# Fitting an antibody Fv to a Cox family protein

The target is a regulatory protein of the phage Cox family from Aliamphritea, or possibly one domain of it.

Target: MSATVTTLDTLKKVAVPIMRPCKFAELTGVSESTIRGMLDREELPAVQLGQTGKGKRPTRYINIVALYELCEKESASWTS

The site spans helices (P21, C22, E32, R36, L39, D40), strands (A46, Q48, T59 to I62) and loops (R20, E42, G53 to G55, R57, P58).

Starting Fv: VH: EVQLVESGGGLVQPGRSLRLSCTTSGFTLSKYIISWFRQAPGKGLEWVGFIDTKANGYTAEYAAFVKGRFTISRDDSRSIAYLQMTSLKPEDTAVYYCSRIDTYYYEIEYWGQGTLVTVSS VL: DILMTQTPLSLSVTPGQPASISCKSSQSLVDSNGNTFLYWYLQKPGQSPQLLIYEASFRASGVPERFSGSGSGTDFTLKIRRVEAEDVGVYYCMQAFTPLDTFGQGTKVEIK

Folding the sequences together gives this model.
């Protein structure tokens, strides 16, 4: 018997872990206004990078790793 | 569609108070920083202050020329932000704009139409 | 506070000719992640400001390709390749590196 590496595990190893909303819209074909709305409603996962605290402006990105994990969870229900 | 609509401007005597409202629609207000700007007649744009999101403790910061006189607040459940102005001076005469600022780009893509505040005797 | 200085303060351009506006900041607008907090706005006569360029070089949605931004650190440029009549107004650069957003003085662009 051998360990099985899923296609999704492989994709997560080569994918970028974060993405800006404009690039995500470009790559998916979903309008940026829709993407921003989804981010507002927490329907897309985000991650913050950069220093926090007074006088700082940390930047948020779309969390691509978390999105893959969400898609993996949902894909389990489609196998029959 | 994203909208911000300022209201509450008008003519007021020096030393008096006035509250401006920024009524928002088409987006989740709680996810955005709300910033106020002003523009005196024939002059450039000036930042007045902002109020941060609930996630960042609703902290607020103000430009030096209004600090101690102006207070920014928000009611996310009603999609409204406020600019409370006290001890008004003739130098405060301007069109006041509210805007939203996200934490992805910190850009100001959407501006309201503005509301005029005139401070004179 | 970060001081933002625009040059020129006024510009008269023949339609179809290029225009260039400079913006200098008193300190670098680039954070430790490489993000640049420099923005360009146009305020057309009688209108609210509108975003043209974000993060020094990216055009906002619906902004014509004749507009371009460049620069890094403390020196930034907005260029209009061929000025059109609808481009008249006052152009502002703005920094958001600190939460105390500050604007340049504005550059009035007119058609001559």
């Amino acid at each position: 018997m051998s360990a099985t590496v899923t296609t999704l595990d492989t994709l997560k190893k080569v994918a970028v872990p974060i993405m800006r909303p404009c690039k995500f819209a470009e790559l998916t074909g979903v309008s940026e206004s829709t993407i921003r709305g989804m981010l507002d409603r927490e329907e897309l996962p985000a991650v913050q990078l950069g220093q926090t605290g007074k006088g700082k402006r940390p930047t948020r990105y779309i969390n691509i790793v978390a999105l893959y994990e969400l898609c993996e969870k949902e894909s389990a229900s489609w196998t029959s | 569609e994203v909208q911000l609509v300022e209201s509450g401007g008008g003519l007021v005597q020096p030393g008096r108070s006035l509250r401006l409202s920024c009524t928002t629609s088409g987006f989740t207000l709680s996810k955005y920083i709300i910033s106020w700007f002003r523009q005196a007649p024939g002059k450039g744009l000036e930042w007045v202050g902002f109020i941060d999101t609930k996630a960042n403790g609703y902290t607020a910061e103000y430009a030096a020329f209004v600090k101690g006189r102006f207070t920014i607040s928000r009611d996310d459940s009603r999609s409204i932000a406020y600019l409370q102005m006290t001890s008004l001076k003739p130098e405060d005469t301007a069109v006041y704009y509210c805007s939203r600022i996200d934490t992805y780009y910190y850009e100001i893509e959407y501006w309201g139409q503005g509301t005029l505040v005139t401070v004179s005797s | 506070d970060i001081l933002m200085t625009q040059t020129p303060l006024s510009l008269s351009v023949t339609p179809g000719q290029p225009a260039s506006i400079s913006c200098k900041s008193s300190q670098s607008l680039v954070d430790s992640n490489g993000n640049t907090f420099l923005y360009w706005y146009l305020q057309k006569p009688g209108q609210s400001p509108q975003l043209l360029i974000y993060e020094a070089s990216f055009r906002a949605s619906g902004v014509p390709e004749r507009f371009s931004g460049s620069g890094s650190g403390t020196d930034f440029t907005l260029k209009i390749r061929r000025v059109e009549a609808e481009d008249v107004g006052v152009y502002y650069c703005m920094q958001a590196f600190t939460p105390l957003d500050t604007f340049g003085q504005g550059t009035k662009v007119e058609i001559k």

Antibody residues carry the label VH or VL and are numbered sequentially along each chain; unlabelled residues are the target's. Every structure and every effect on binding here comes from computation, not experiment. Each mutant is made from, and compared with, the best design so far, called the template.

## The middle of CDR-H3

What happens when VH Y105F takes the hydroxyl off a CDR-H3 tyrosine?

Result: Computed binding goes down. The tyrosine lies against R20, P21, C22 and R36 and hydrogen-bonds to the C22 backbone. Phenylalanine cannot make that bond, which may be why the model finds no reliable placement for the mutant.

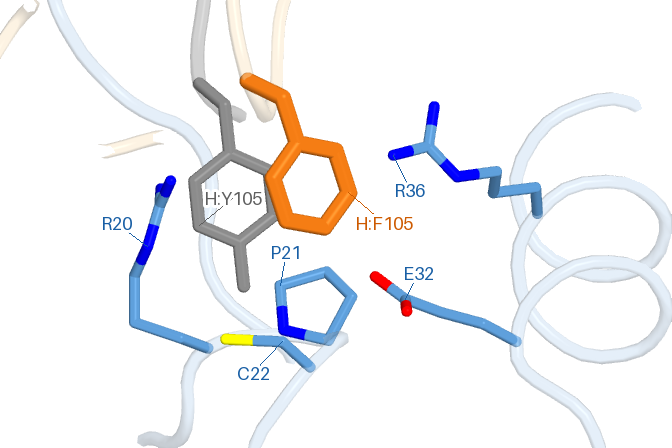
VH Y105F near R20, P21, C22 and R36, with the old side chain gray, the new one orange and target residues blue. Throughout, dashed lines are the polar contacts of just the one model drawn; the text counts only contacts that most of the models share.

What about a larger ring, VH Y105W?

Result: The mutant scores far below the template. Its placement is again uncertain. Tryptophan can donate a hydrogen bond, but its bulk and geometry probably suit the space beside P21 and C22 poorly.

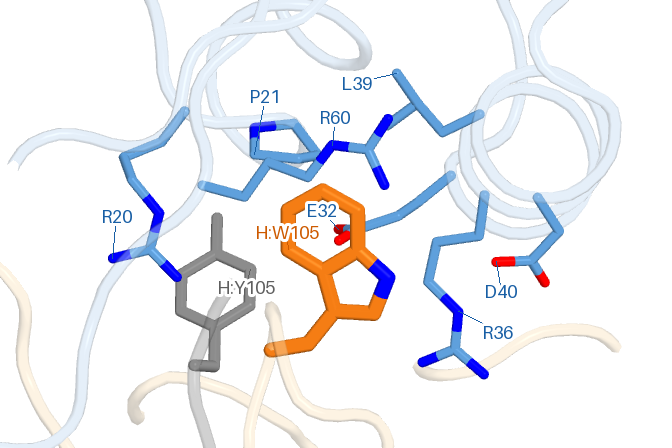
VH Y105W with R20, P21, E32 and R36.

## The target's loop and the antibody loops around it

How does VL A96S, which adds a hydroxyl in CDR-L3, fare?

Result: The modelled interaction gets stronger, and this mutant becomes the template. Alanine bonds to R57 only through its backbone, whereas serine offers a side-chain partner, a plausible source of the gain. Elsewhere, VH N56 and VH E61 reach G53 and K54, while VL N35 loses its bond to Y61.

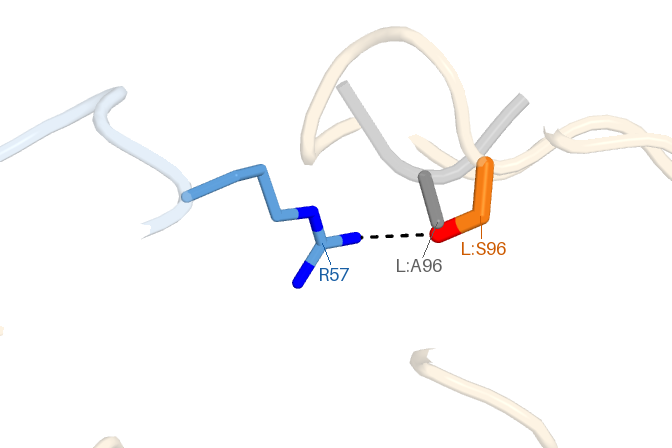
VL A96S beside R57.

Suppose VH N56Y in CDR-H2 is paired with VH Y104H in CDR-H3?

Result: By the model, the pair is much less likely to bind. In the template, VH N56 touches T52 and P58 and bonds to the G53 backbone, while VH Y104 nestles among P21, L39, R60 and Y61. The mutant has no dependable pose, and either swap could be responsible.

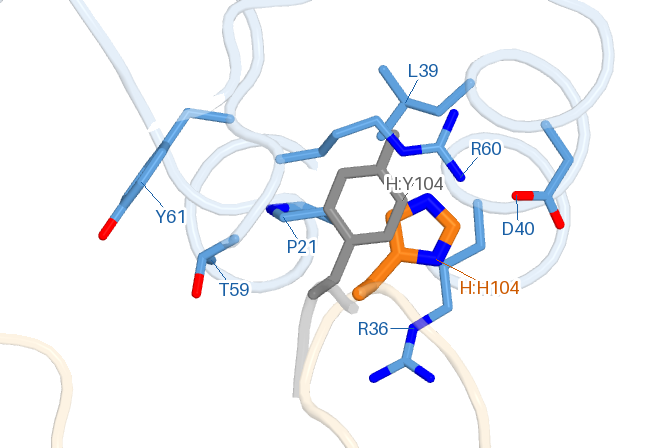
VH Y104H among P21, L39, R60 and Y61.

## The helical face and its neighbours

What do VH D102W and VH E109D, on opposite flanks of CDR-H3, do together?

Result: Computed binding goes up, and both swaps enter the template. VH D102 forms a salt bridge with R36; tryptophan instead covers P21, R36 and L39 and hydrogen-bonds to D40. VH D109 picks up a bridge to R36, where the longer glutamate had no lasting contact. The design appears to bury more surface while still pairing the charge, though neither swap is tested alone.

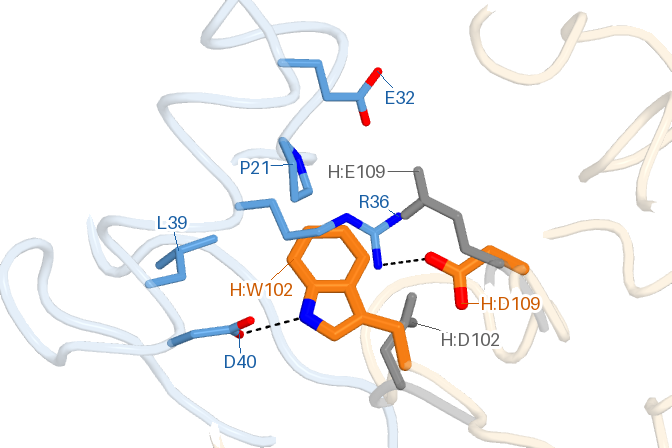
VH D102W and VH E109D with P21, R36, L39 and D40.

What follows from placing an acid in CDR-L1 with VL N35D?

Result: The swap is predicted to be deleterious. In this template, the asparagine hydrogen-bonds to R20 and Y61. Aspartate keeps the Y61 bond and forms a salt bridge with R20, while VL S96 loses a backbone bond to R57. These contacts do not clearly explain the drop, but R20 already pairs with VL E55 and may gain little from another acid.

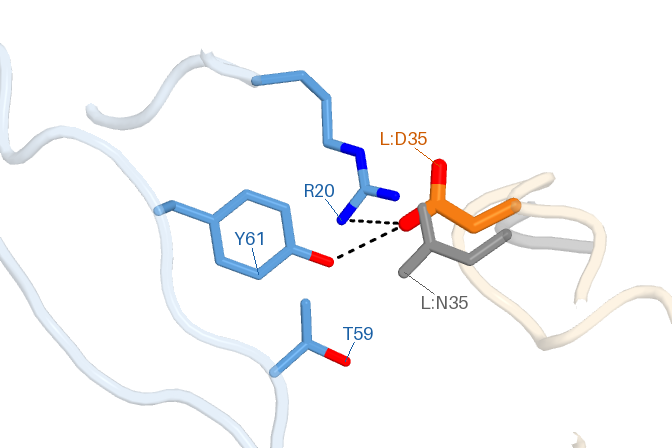
VL N35D near R20, T59 and Y61.

How does the model treat VH D109W combined with VL F37E in CDR-L1?

Result: The modelled interaction gets much weaker. The swaps remove the acid that bridges to R36 and the ring that rests against R57. No trustworthy pose emerges, so we cannot say which loss matters more.

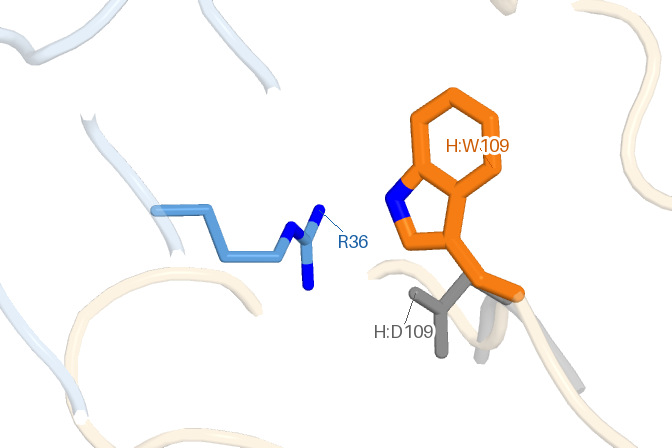
VH D109W near R36, with the mutant overlaid on the template's pose.

And if VH W102H accompanies VL N35D?

Result: Computed binding falls sharply. The binder shifts on the target. Histidine contacts D40 but gives up the tryptophan's coverage of P21, R36 and L39, and VL D35 bridges to R20 without bonding to Y61. Since VL N35D alone costs less, the smaller ring probably adds to the loss.

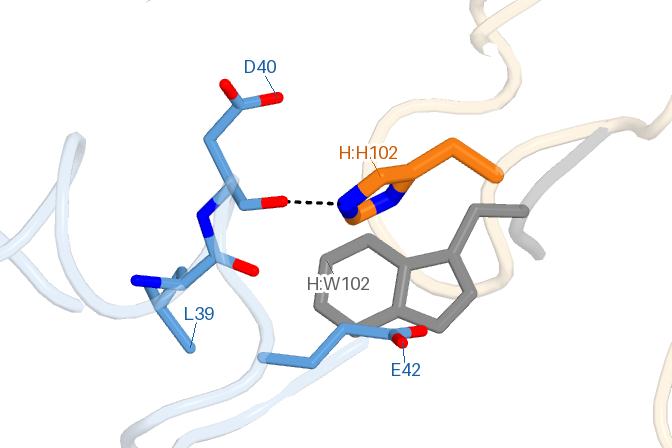
VH W102H with L39, D40 and E42, the template overlaid on the mutant's pose.

## The strand edge and the periphery

What comes of making VH T103D, VL D31M and VL P99S at once?

Result: This mutant scores above the template and replaces it. VH D103 keeps the threonine's packing and backbone-to-backbone bond with R60 and adds a salt bridge to it. In CDR-L3, VL S99 hydrogen-bonds to the G55 backbone, which proline only leaned on. In CDR-L1, VL M31 grazes R57, where aspartate had no steady contact. VL N35 loses its Y61 bond. The new polar pairings could explain the gain, but no single swap can be credited.

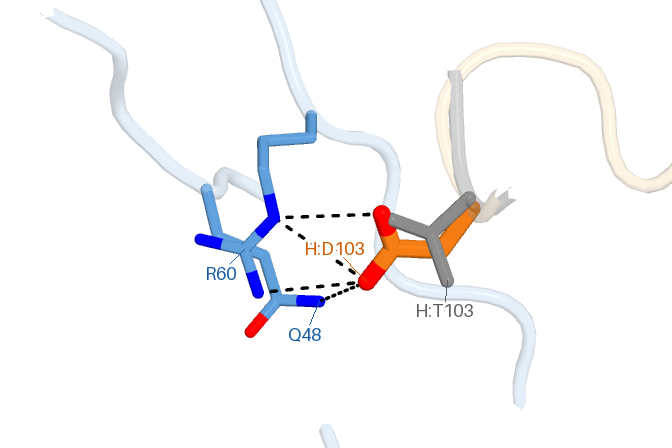
VH T103D beside Q48 and R60.

Does shrinking a CDR-H2 side chain with VH F50S matter?

Result: The swap is predicted to be neutral, and the template stays. Neither residue makes lasting contact with the target, which probably explains the indifference.

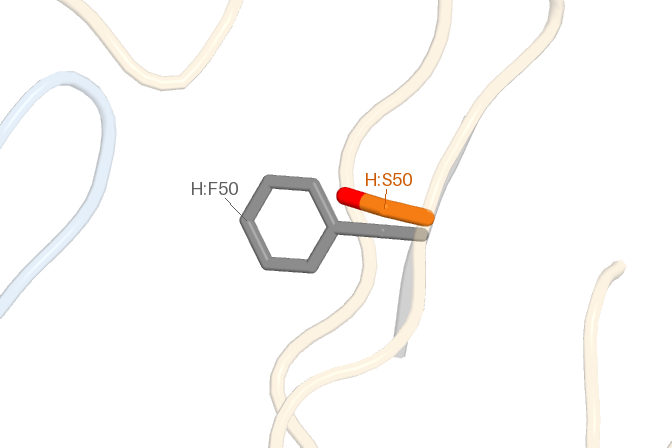
VH F50S, with no target residue near enough to draw.

What about VL Y54M, in the framework?

Result: Computed binding is essentially unchanged, and the swap is not kept. Tyrosine only brushes E32 and methionine has no steady contact, so that touch seems to contribute little.

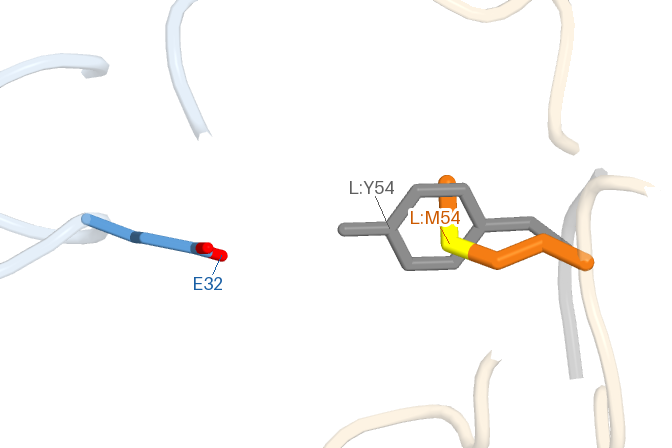
VL Y54M near E32.

## The heavy chain's contact surface

What happens when VH Y106A trims a CDR-H3 ring to a methyl group?

Result: The mutant is less likely to bind, by the model. Tyrosine lies along R57 and P58 and bonds to the P58 backbone, while alanine scarcely reaches R57. New contacts elsewhere, including VH I33 against R57, apparently do not compensate.

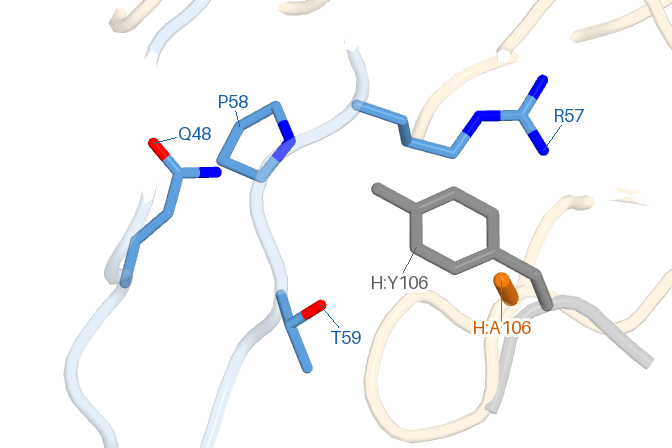
VH Y106A with Q48, R57, P58 and T59.

Can serine stand in for tyrosine in VH Y104S?

Result: It scores far below the template. Serine preserves the backbone bond to R20, touches P21 and even bonds to the R60 backbone. But the packing against L39, R60 and Y61 disappears, suggesting that a hydroxyl cannot replace the ring that fills this space.

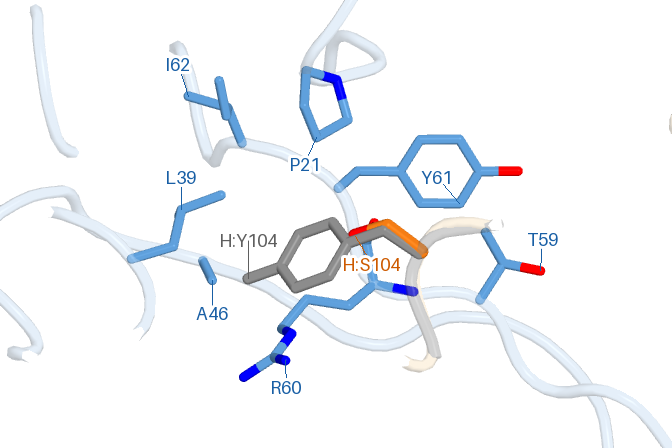
VH Y104S among P21, L39, R60 and Y61.

What does VH Y32F do in CDR-H1?

Result: The modelled interaction weakens. Phenylalanine still rests on D40 but lacks the tyrosine's hydrogen bonds to R36 and D40. The bridge from VH D109 to R36 also goes, although VH R100 gains one to D40. The hydroxyl seems to help organize this charged patch.

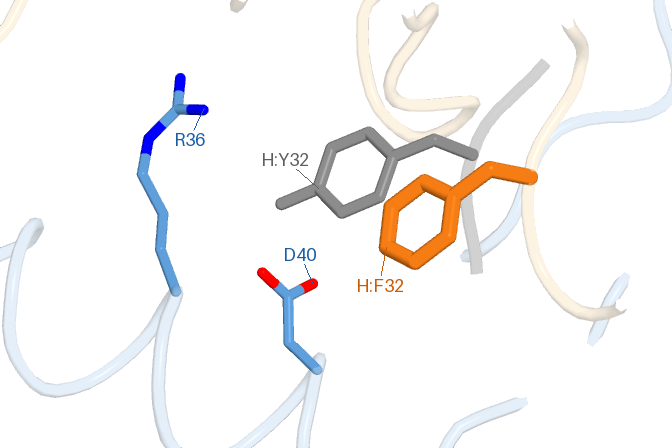
VH Y32F beside R36 and D40.

How does VH Y105H fare alongside VL N33D in CDR-L1?

Result: The pair is predicted to be deleterious. Histidine retains the C22 backbone bond and the packing on P21 and C22, but loses contact with R20, as does the backbone of VH Y104. VL D33 bonds to Y61, which asparagine only skimmed. A looser hold on R20 is a possible cause, though the swaps are not separated.

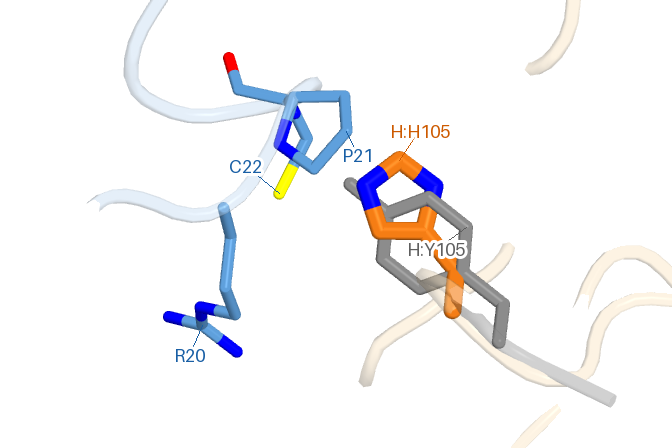
VH Y105H with R20, P21 and C22.

What if the replacement is nonpolar, as in VH Y104V?

Result: Computed binding drops steeply. Valine touches P21 and R60 but misses L39 and Y61, and the backbone bond to R20 is lost. Taken with the serine and histidine mutants, this suggests the position needs tyrosine's size and shape, not merely a nonpolar or polar group.

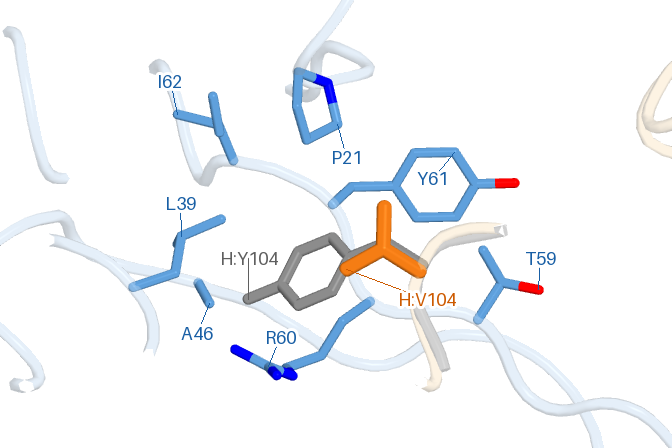
VH Y104V among P21, L39, R60 and Y61.

What is the effect of VH W102N together with VL A56V in CDR-L2?

Result: The mutant scores below the template. Asparagine makes only glancing contact with R36, giving up the tryptophan's broad packing and its D40 bond. VL position 56 has no steady target contact in either form, so the missing indole is the likelier cause, in keeping with the histidine mutant.

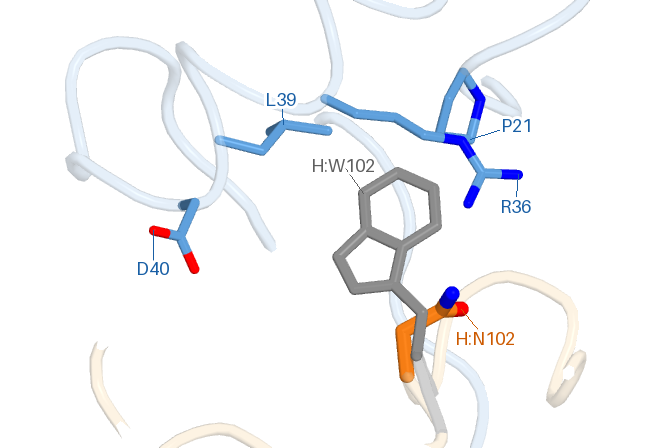
VH W102N with P21, R36, L39 and D40.

What happens when VH E107Y exchanges a CDR-H3 acid for a ring?

Result: The mutant scores level with the template and is not adopted. A hydrogen bond to R36 replaces the salt bridge, and VH W102 loses its D40 bond. With VH D109 still paired to R36, this second charge may be dispensable.

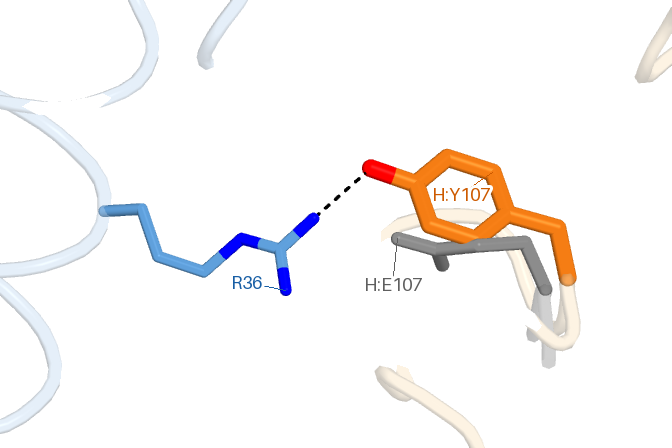
VH E107Y beside R36.

## The whole interface

The best design carries VH D102W, VH T103D, VH E109D, VL D31M, VL A96S and VL P99S. It is predicted to bind far more strongly than the starting Fv, and its interface is modelled with confidence.

Final Fv: VH: EVQLVESGGGLVQPGRSLRLSCTTSGFTLSKYIISWFRQAPGKGLEWVGFIDTKANGYTAEYAAFVKGRFTISRDDSRSIAYLQMTSLKPEDTAVYYCSRIWDYYYEIDYWGQGTLVTVSS VL: DILMTQTPLSLSVTPGQPASISCKSSQSLVMSNGNTFLYWYLQKPGQSPQLLIYEASFRASGVPERFSGSGSGTDFTLKIRRVEAEDVGVYYCMQSFTSLDTFGQGTKVEIK

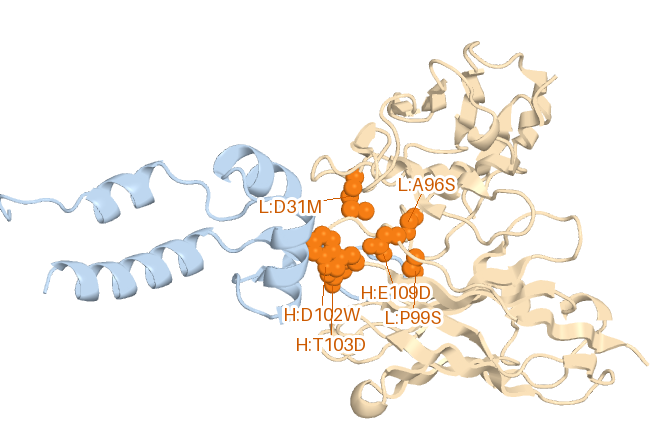
The final complex, with the target pale blue, the binder pale orange and the side chains that differ from the start as orange spheres.

What does this target want from a binder? The predictions favor an aromatic CDR-H3 spread across the site: tryptophan at VH 102 over P21, R36 and L39; tyrosine at VH 104 between P21, L39, R60 and Y61; and tyrosines at VH 105 and VH 106 that both pack and bond to the backbone, at C22 and P58 respectively.

Around that core, they favor partners for the target's arginines: VH D109 for R36, VH D103 for R60, VL E55 for R20, and VL S96 and VL D101 for R57, although only the serine's benefit is isolated. VH Y32 is best left with its hydroxyl between R36 and D40, while VH 50, VH 107 and VL 54 tolerate the swaps tried.

The predictions argue against shrinking the core rings, stripping the hydroxyl from VH Y32 or VH Y105, and enlarging VH Y105. They also caution against assuming that every added salt bridge helps: beside R20, VL 35 does better as a neutral asparagine.